Interviewer: The target is ribosome maturation factor RimM from Anaerolineae, and the site is a patch of strands and loops.

Target sequence: MARPSDTPEKGSARQPPNFLVVGRIVRPHGIRGGLVVEQFSKMIQSIRPGMEIFLGDTKTPSIVTSIRLHRGRYLLAIEGCEDRDTAEQWRDVEIRLESGEIESLQEGEYYHWQLLGLRVCCEDGEVLGEIAEIVETGANDVFVVRNETGDEVLLPAIESVIREVNLERGKVIVHLLPGLLPNKKGD

Starting minibinder: DYFFFFKFISKEEVKNMTFSEFIKALKKKMKDKEFQKLAKKYNSDEFALLIIEAYENYKKIQKQ

Computed backbone of the complex, before any changes:
Amino acid sequence: MARPSDTPEKGSARQPPNFLVVGRIVRPHGIRGGLVVEQFSKMIQSIRPGMEIFLGDTKTPSIVTSIRLHRGRYLLAIEGCEDRDTAEQWRDVEIRLESGEIESLQEGEYYHWQLLGLRVCCEDGEVLGEIAEIVETGANDVFVVRNETGDEVLLPAIESVIREVNLERGKVIVHLLPGLLPNKKGD
Amino acid sequence: DYFFFFKFISKEEVKNMTFSEFIKALKKKMKDKEFQKLAKKYNSDEFALLIIEAYENYKKIQKQ
């Protein structure tokens, strides 16, 4: 399920960054709204036609229509930017990607920082708590889930238990195996 | 012994562990080369479930 490649400090990076700056628009290109982009991060290489990117401090959403590397800089086209005057308004504006689009991991793999703090819910809607810790096993990890009163339950990160990871909504849907729920009176 | 993970740790030692100490012991064991060799004998799903079993037994011991 999750493999750490860069783990933020425990307790100080509870939420993934929503957006990361990957480049900056330096000038218009041509008369049909093209944009010359200076690369700040190699993550700009993940941008593909059809992807949503975010422009400036206001994080204006824009859909990429084309992108290509030319002479060490990227030539970018976006929906709604079809002439030079429109392109000029984006001069010096930074391009941001949402954190969920920044790195390609294998399907079903997540960094620990993406998982920590997610709300864990049963398929019936019952909330078990939040992922407070992850125990690395060298194979499938184990989540330590803690509720508001400090009760803990350990959940294995296996397909029969982890039904959905929804980073956008901040939750994980789980299927409970018998005996996994915390029990205030015990058995 | 019910504790796959704890066949190297006595029941008396587990009885006195707080949850935080149990998690620390579990994490330390995951880095132990002898334990890693044993863990490779299981598929990844089986191994995760064995860890859950160890935790369930830890809880039972705490109630005694």

How are candidates judged?

Designer: Against the reference, the best design so far. All structures and binding outcomes here are computed, not measured. The binder has 64 residues, so higher numbers belong to the target.

Interviewer: Ala48 grazes the target, Ile52 rests on the Leu154 to Pro156 strand, and Glu56 brushes Leu180. Do Ala48Phe, Ile52Met and Glu56Lys give better affinity?

Designer: No, predicted affinity is much poorer, with no reliable binding pose. Phenylalanine may be too bulky for position 48.

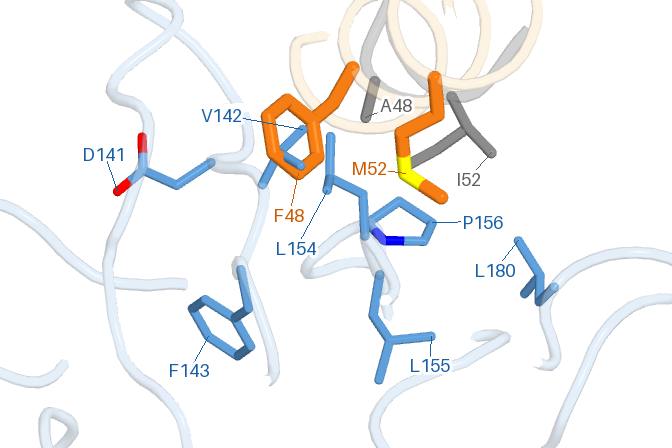
Ile52Met and Ala48Phe near Val142 and Pro156, with old side chains gray, new ones orange and target residues blue. These views use one predicted model apiece and draw its polar contacts as dashes; the text counts only contacts that most of the models share.

Interviewer: Met30 and Phe47 both lean on Thr137. Does a candidate with Met30Ser, Phe47Gln and Ile52Glu outperform the reference?

Designer: No, it is predicted to underperform badly, with no settled pose. Three polar replacements probably sacrifice hydrophobic contact.

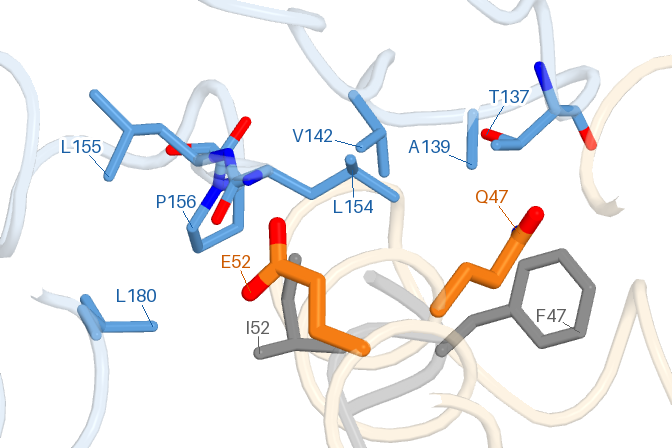
Ile52Glu and Phe47Gln near Thr137 and Leu154.

Interviewer: Lys27 forms a salt bridge with Glu133. Would Lys27Glu, Phe47Leu and Glu56Asp be a gain or a loss?

Designer: A large predicted loss. The new contacts are uncertain, but glutamate at 27 could repel Glu133.

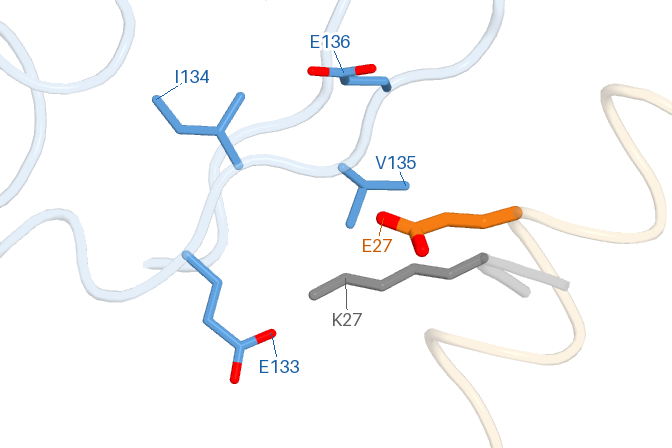
Lys27Glu near Glu133 and Val135.

Interviewer: Asp45 hydrogen-bonds to Asn140 and touches Ile158, while Lys60 makes no lasting contact. Imagine Asp45Ile, Phe47His and Lys60Leu. How would affinity compare?

Designer: It is computed to be far lower, without a dependable pose. Isoleucine's side chain cannot hydrogen-bond to Asn140, which may contribute.

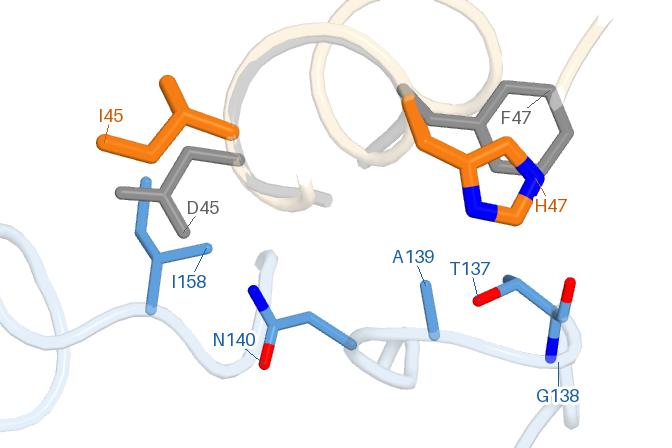
Asp45Ile and Phe47His near Thr137, Asn140 and Ile158.

Interviewer: If Phe47Ser, Ala48Phe and Ile52Thr replaced the residues facing Thr137, Val142 and Leu154, would binding suffer?

Designer: Yes, predicted binding suffers severely, and no clear pose emerges. Crowding at 48 and lost hydrophobic surface are both plausible causes.

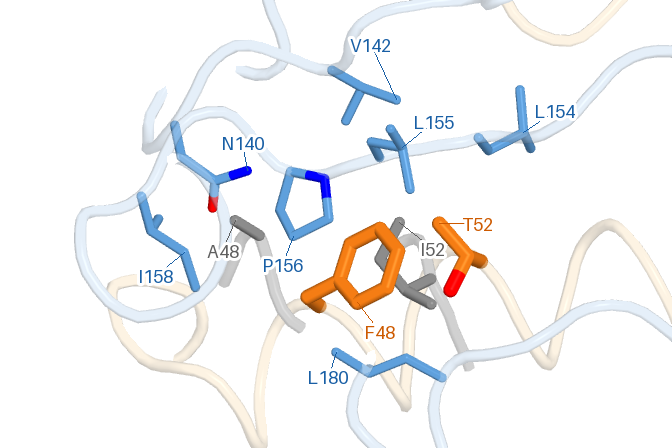
Ala48Phe and Ile52Thr near Asn140, Val142 and Leu154.

Interviewer: Leu26 lies against Val135. How would binding shift with Leu26Val, Asp45Thr and Lys60His?

Designer: It is expected to weaken. The pose is unresolved, though the shorter valine might reach Val135 less well.

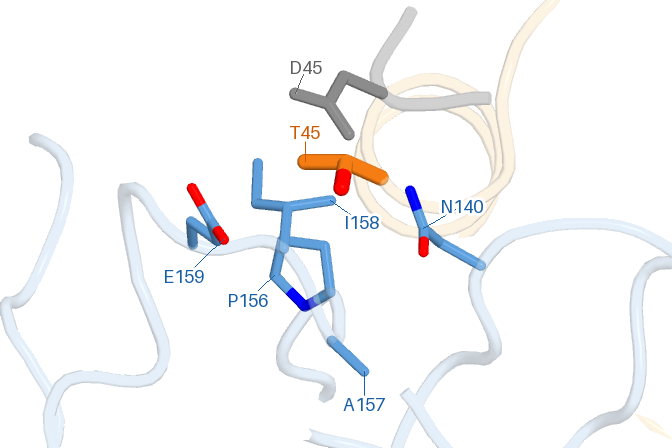
Asp45Thr near Asn140 and Ile158.

Interviewer: Do Phe47Tyr, Ile52Tyr and Glu56His, at positions facing Thr137, Leu154 and Leu180, improve affinity?

Designer: No, modelled affinity is poorer, so the starting design remains the reference. No pose is trustworthy, but tyrosine may fit awkwardly at 52.

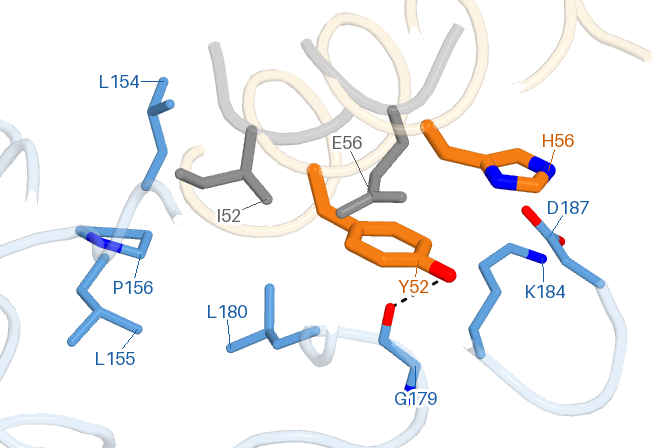
Ile52Tyr and Glu56His near Leu154, Pro156 and Leu180.

Interviewer: Ser44 touches Ala139 and hydrogen-bonds to Asn140, while Ala48 and Glu56 only skim the target. Does a candidate with Ser44Asp, Ala48Thr and Glu56Gln outperform the reference?

Designer: Yes, by a wide predicted margin, and it becomes the reference. Thr48 hydrogen-bonds to Asn140's backbone and side chain and meets Pro156. Asp44 keeps the Ala139 contact and bonds to Asn140 through its own backbone, while Gln56 bonds to Leu180's backbone. The added hydrogen bonds probably help, though no substitution can be credited alone.

The pose also shifts. Binder Phe19 trades Val144 and Glu152 for Val135 and Val142, Ile23 leaves Leu154, and Ser20 gains a hydrogen bond to Glu133.

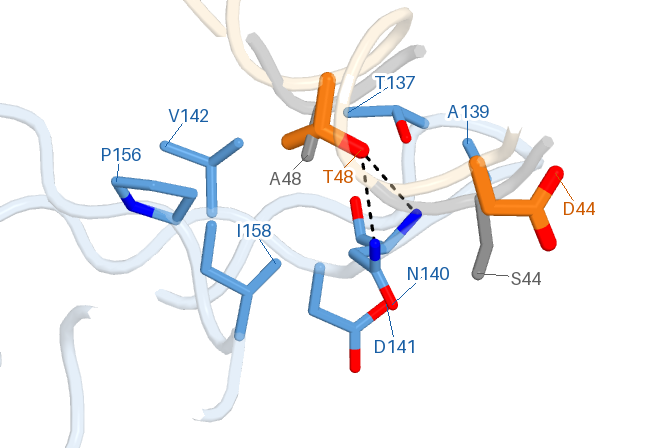
Ala48Thr and Ser44Asp near Ala139, Asn140 and Pro156.

Interviewer: Given those Phe19 and Ser20 contacts, and Asp45 still bonding to Asn140, would Phe19Leu, Ser20Gly and Asp45Glu be a gain or a loss?

Designer: A large predicted loss. Leu19 keeps the same partners and Glu45 bonds to Asn140 through its own backbone, but Gly20 loses the Glu133 bond. Ile23 and Lys27 also lose contacts along Val135 to Thr137, suggesting that this edge loosens.

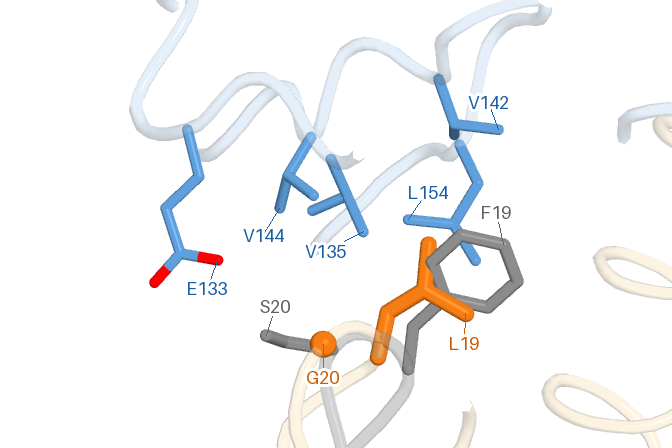
Phe19Leu and Ser20Gly near Glu133, Val135 and Val142.

Interviewer: Asp1, Met17 and Ala25 have no persistent target contacts. With Asp1Ser, Met17Leu and Ala25Leu, how would affinity compare?

Designer: Predicted affinity is higher, and all three join the reference. The new residues make no steady contact either, so the interface doesn't explain the gain.

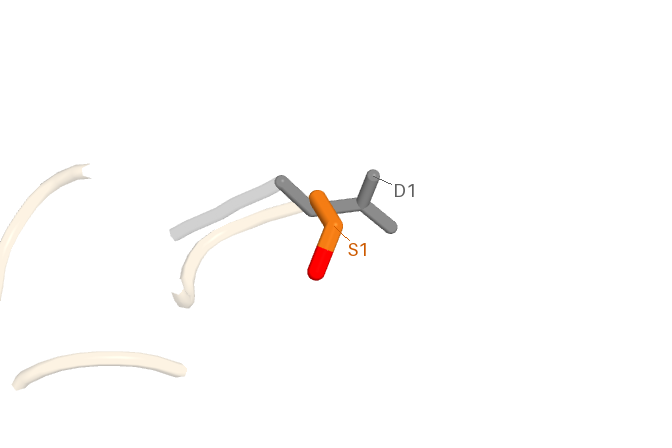
Asp1Ser, with no target residue close enough to draw.

Interviewer: Ser20 bonds to Glu133, Leu49 sits against Pro156, Ile158 and Leu177, and Ile51 grazes Thr137. Would binding suffer with Ser20Arg, Leu49Phe and Ile51Val?

Designer: Yes, predicted binding suffers, even though Arg20 forms a salt bridge with Glu133 and bonds to Ile134's backbone. Phe49 exchanges Leu177 for Leu180, and Val51 loses touch. Poorer packing may outweigh the polar gains.

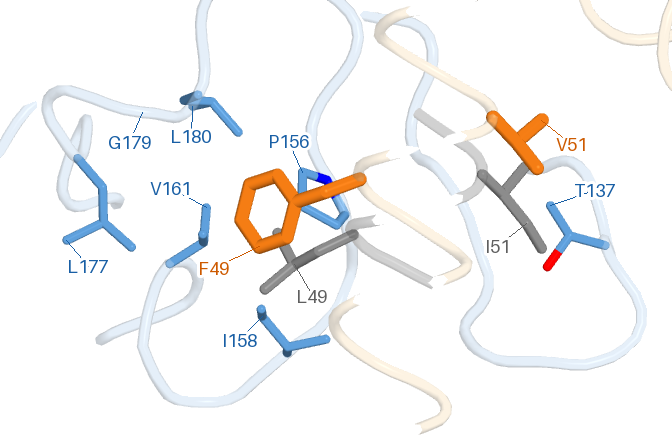
Leu49Phe and Ile51Val near Thr137, Pro156 and Leu177.

Interviewer: Ile23 covers Val135 and Thr137, Lys27 bonds to Glu136's backbone, and Asp44 touches Ala139. How would Ile23Leu, Lys27Glu and Asp44Ala shift binding?

Designer: It is expected to weaken sharply. Leu23 keeps both partners, but Glu27 disengages and Ala44 loses Ala139. Glutamate cannot donate lysine's hydrogen bond and probably suits this acidic stretch poorly.

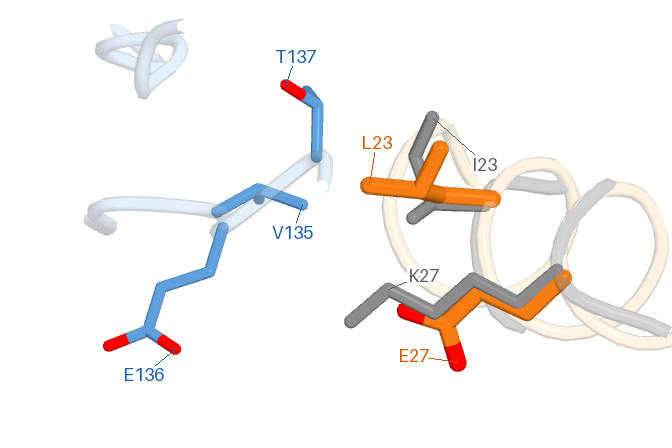
Ile23Leu and Lys27Glu near Val135, Glu136 and Thr137.

Interviewer: Phe19 nestles among Val135, Val142 and Leu154. Do Phe19Glu, Ser20Ile and Asp44Leu give better affinity?

Designer: No, computed affinity is far poorer, with no convincing pose. Burying a charge in that hydrophobic patch is probably costly, and Ile20 lacks serine's hydroxyl for Glu133.

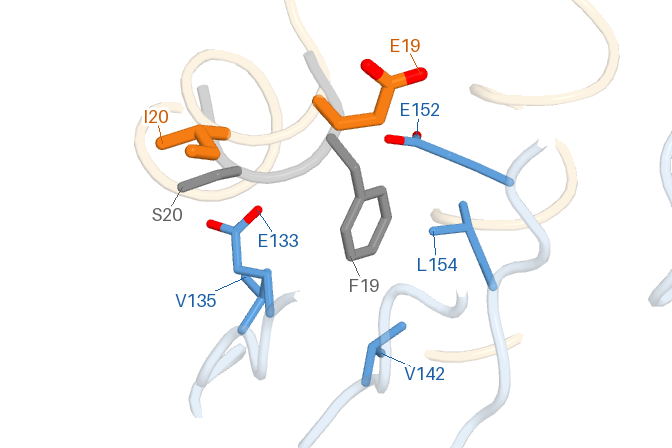
Phe19Glu and Ser20Ile near Glu133, Val135 and Leu154.

Interviewer: Phe47 now only brushes Ala139, while Ile52 contacts Val142, Leu154 and Pro156. Does a candidate with Ser20Tyr, Phe47Ile and Ile52Ala outperform the reference?

Designer: No, it is predicted to fall far short. Tyr20 rests on Val135 without the Glu133 bond, Ile47 meets Ala139, and Ala52 retains only Leu154. Alanine likely leaves a hydrophobic gap.

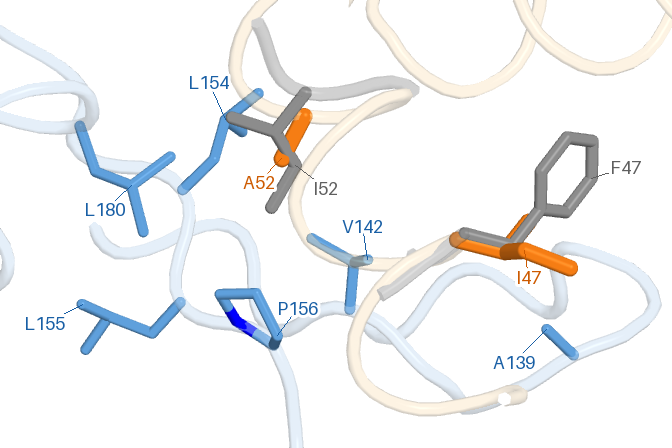
Ile52Ala and Phe47Ile near Ala139, Val142 and Leu154.

Interviewer: At the positions meeting Glu136, Ala139 and Pro156, would Lys27Arg, Asp44Ala and Ile52Val be a gain or a loss?

Designer: A predicted loss. Arg27 bonds to Thr137's backbone instead, Ala44 loses Ala139, and Val52 no longer reaches Pro156. Valine may be one carbon too small.

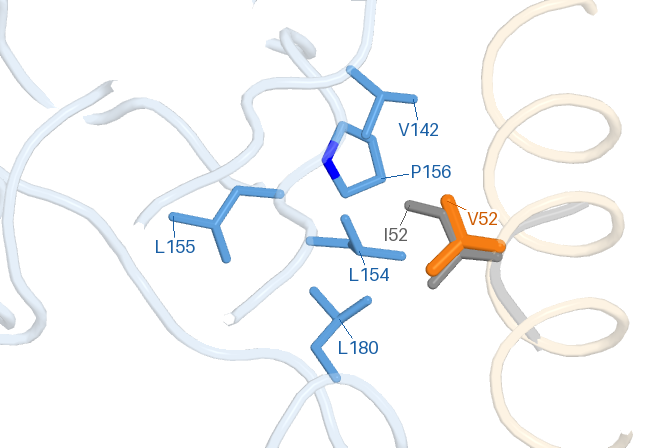
Ile52Val near Val142, Leu154 and Pro156.

Interviewer: Imagine Ser20Gly, Ile23Arg and Asp45Ser, replacing partners of Glu133, Val135 and Asn140. How would affinity compare?

Designer: Modelled affinity is much lower. Ser45 keeps aspartate's contacts and Arg23 adds a bond to Thr137's backbone, but positions 20, 27 and 44 lose their hydrogen bonds. The long arginine may displace Lys27.

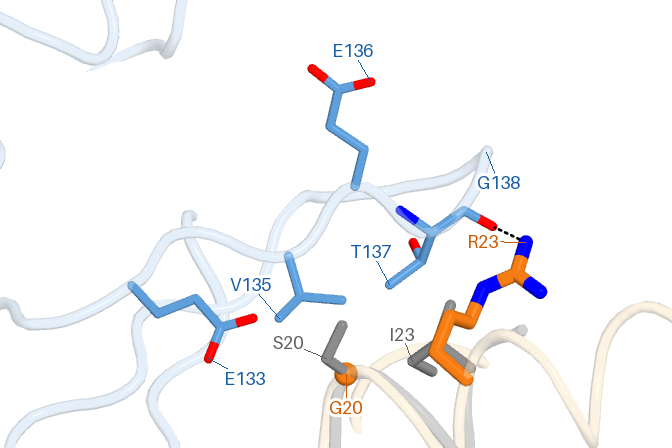
Ile23Arg and Ser20Gly near Glu133, Val135 and Thr137.

Interviewer: Phe19 and Ile52 share Val142 and Leu154, and Lys27 holds Glu136's backbone. Would binding suffer with Phe19Met, Lys27Arg and Ile52Met?

Designer: Yes, predicted binding suffers greatly. Both methionines keep the old partners, but Arg27 only skims the loop, Ile23 loses Val135, and Leu49 loses Ile158. Flexible side chains may reach the same residues without fitting as snugly.

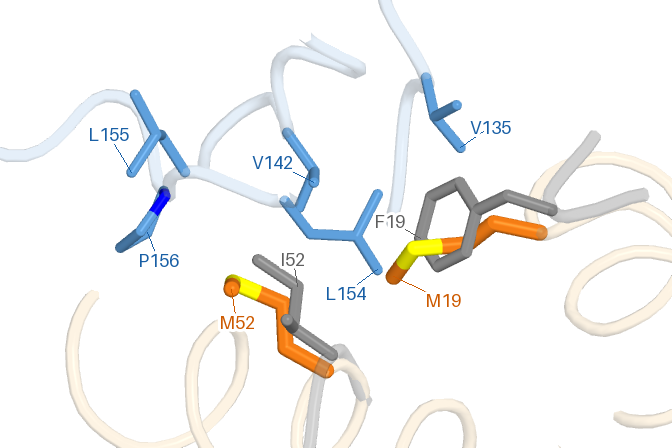
Ile52Met and Phe19Met near Val135, Val142 and Leu154.

Interviewer: Which design is best overall?

Designer: The one carrying Ser44Asp, Ala48Thr and Glu56Gln together with Asp1Ser, Met17Leu and Ala25Leu. It is predicted to bind far better than the start, with a confidently modelled interface.

Final sequence: SYFFFFKFISKEEVKNLTFSEFIKLLKKKMKDKEFQKLAKKYNDDEFTLLIIEAYQNYKKIQKQ

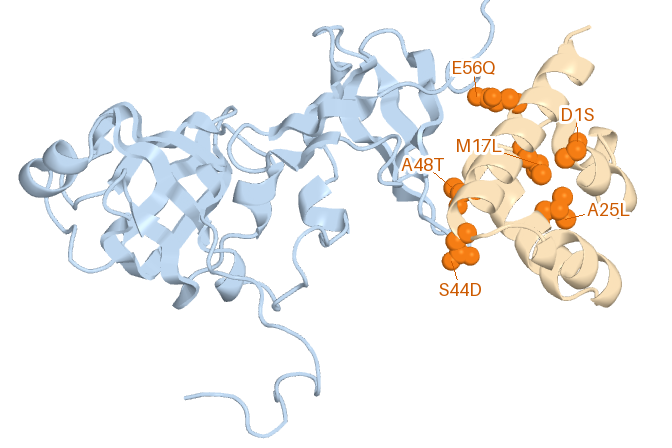
The final complex, with the target pale blue, the binder pale orange and substituted side chains as orange spheres.

Interviewer: What does this target want from a binder?

Designer: The predictions favor a hydrophobic center, with Phe19 and Ile52 sharing Val142 and Leu154. Around them, Ile23 covers Val135, Tyr55 meets Leu154, and Leu49 rests on Pro156, Ile158 and Leu177.

They also favor hydrogen bonds at the rim: short polar residues, Asp44, Asp45 and Thr48, around Asn140, a small hydroxyl at 20 for Glu133, and lysine at 27 for Glu136's backbone.

They disfavor negative charge at 19, 27 or 52, phenylalanine at 48, and shrinking or reshaping Ile52. Because every candidate combines substitutions, these single-position preferences remain inferences.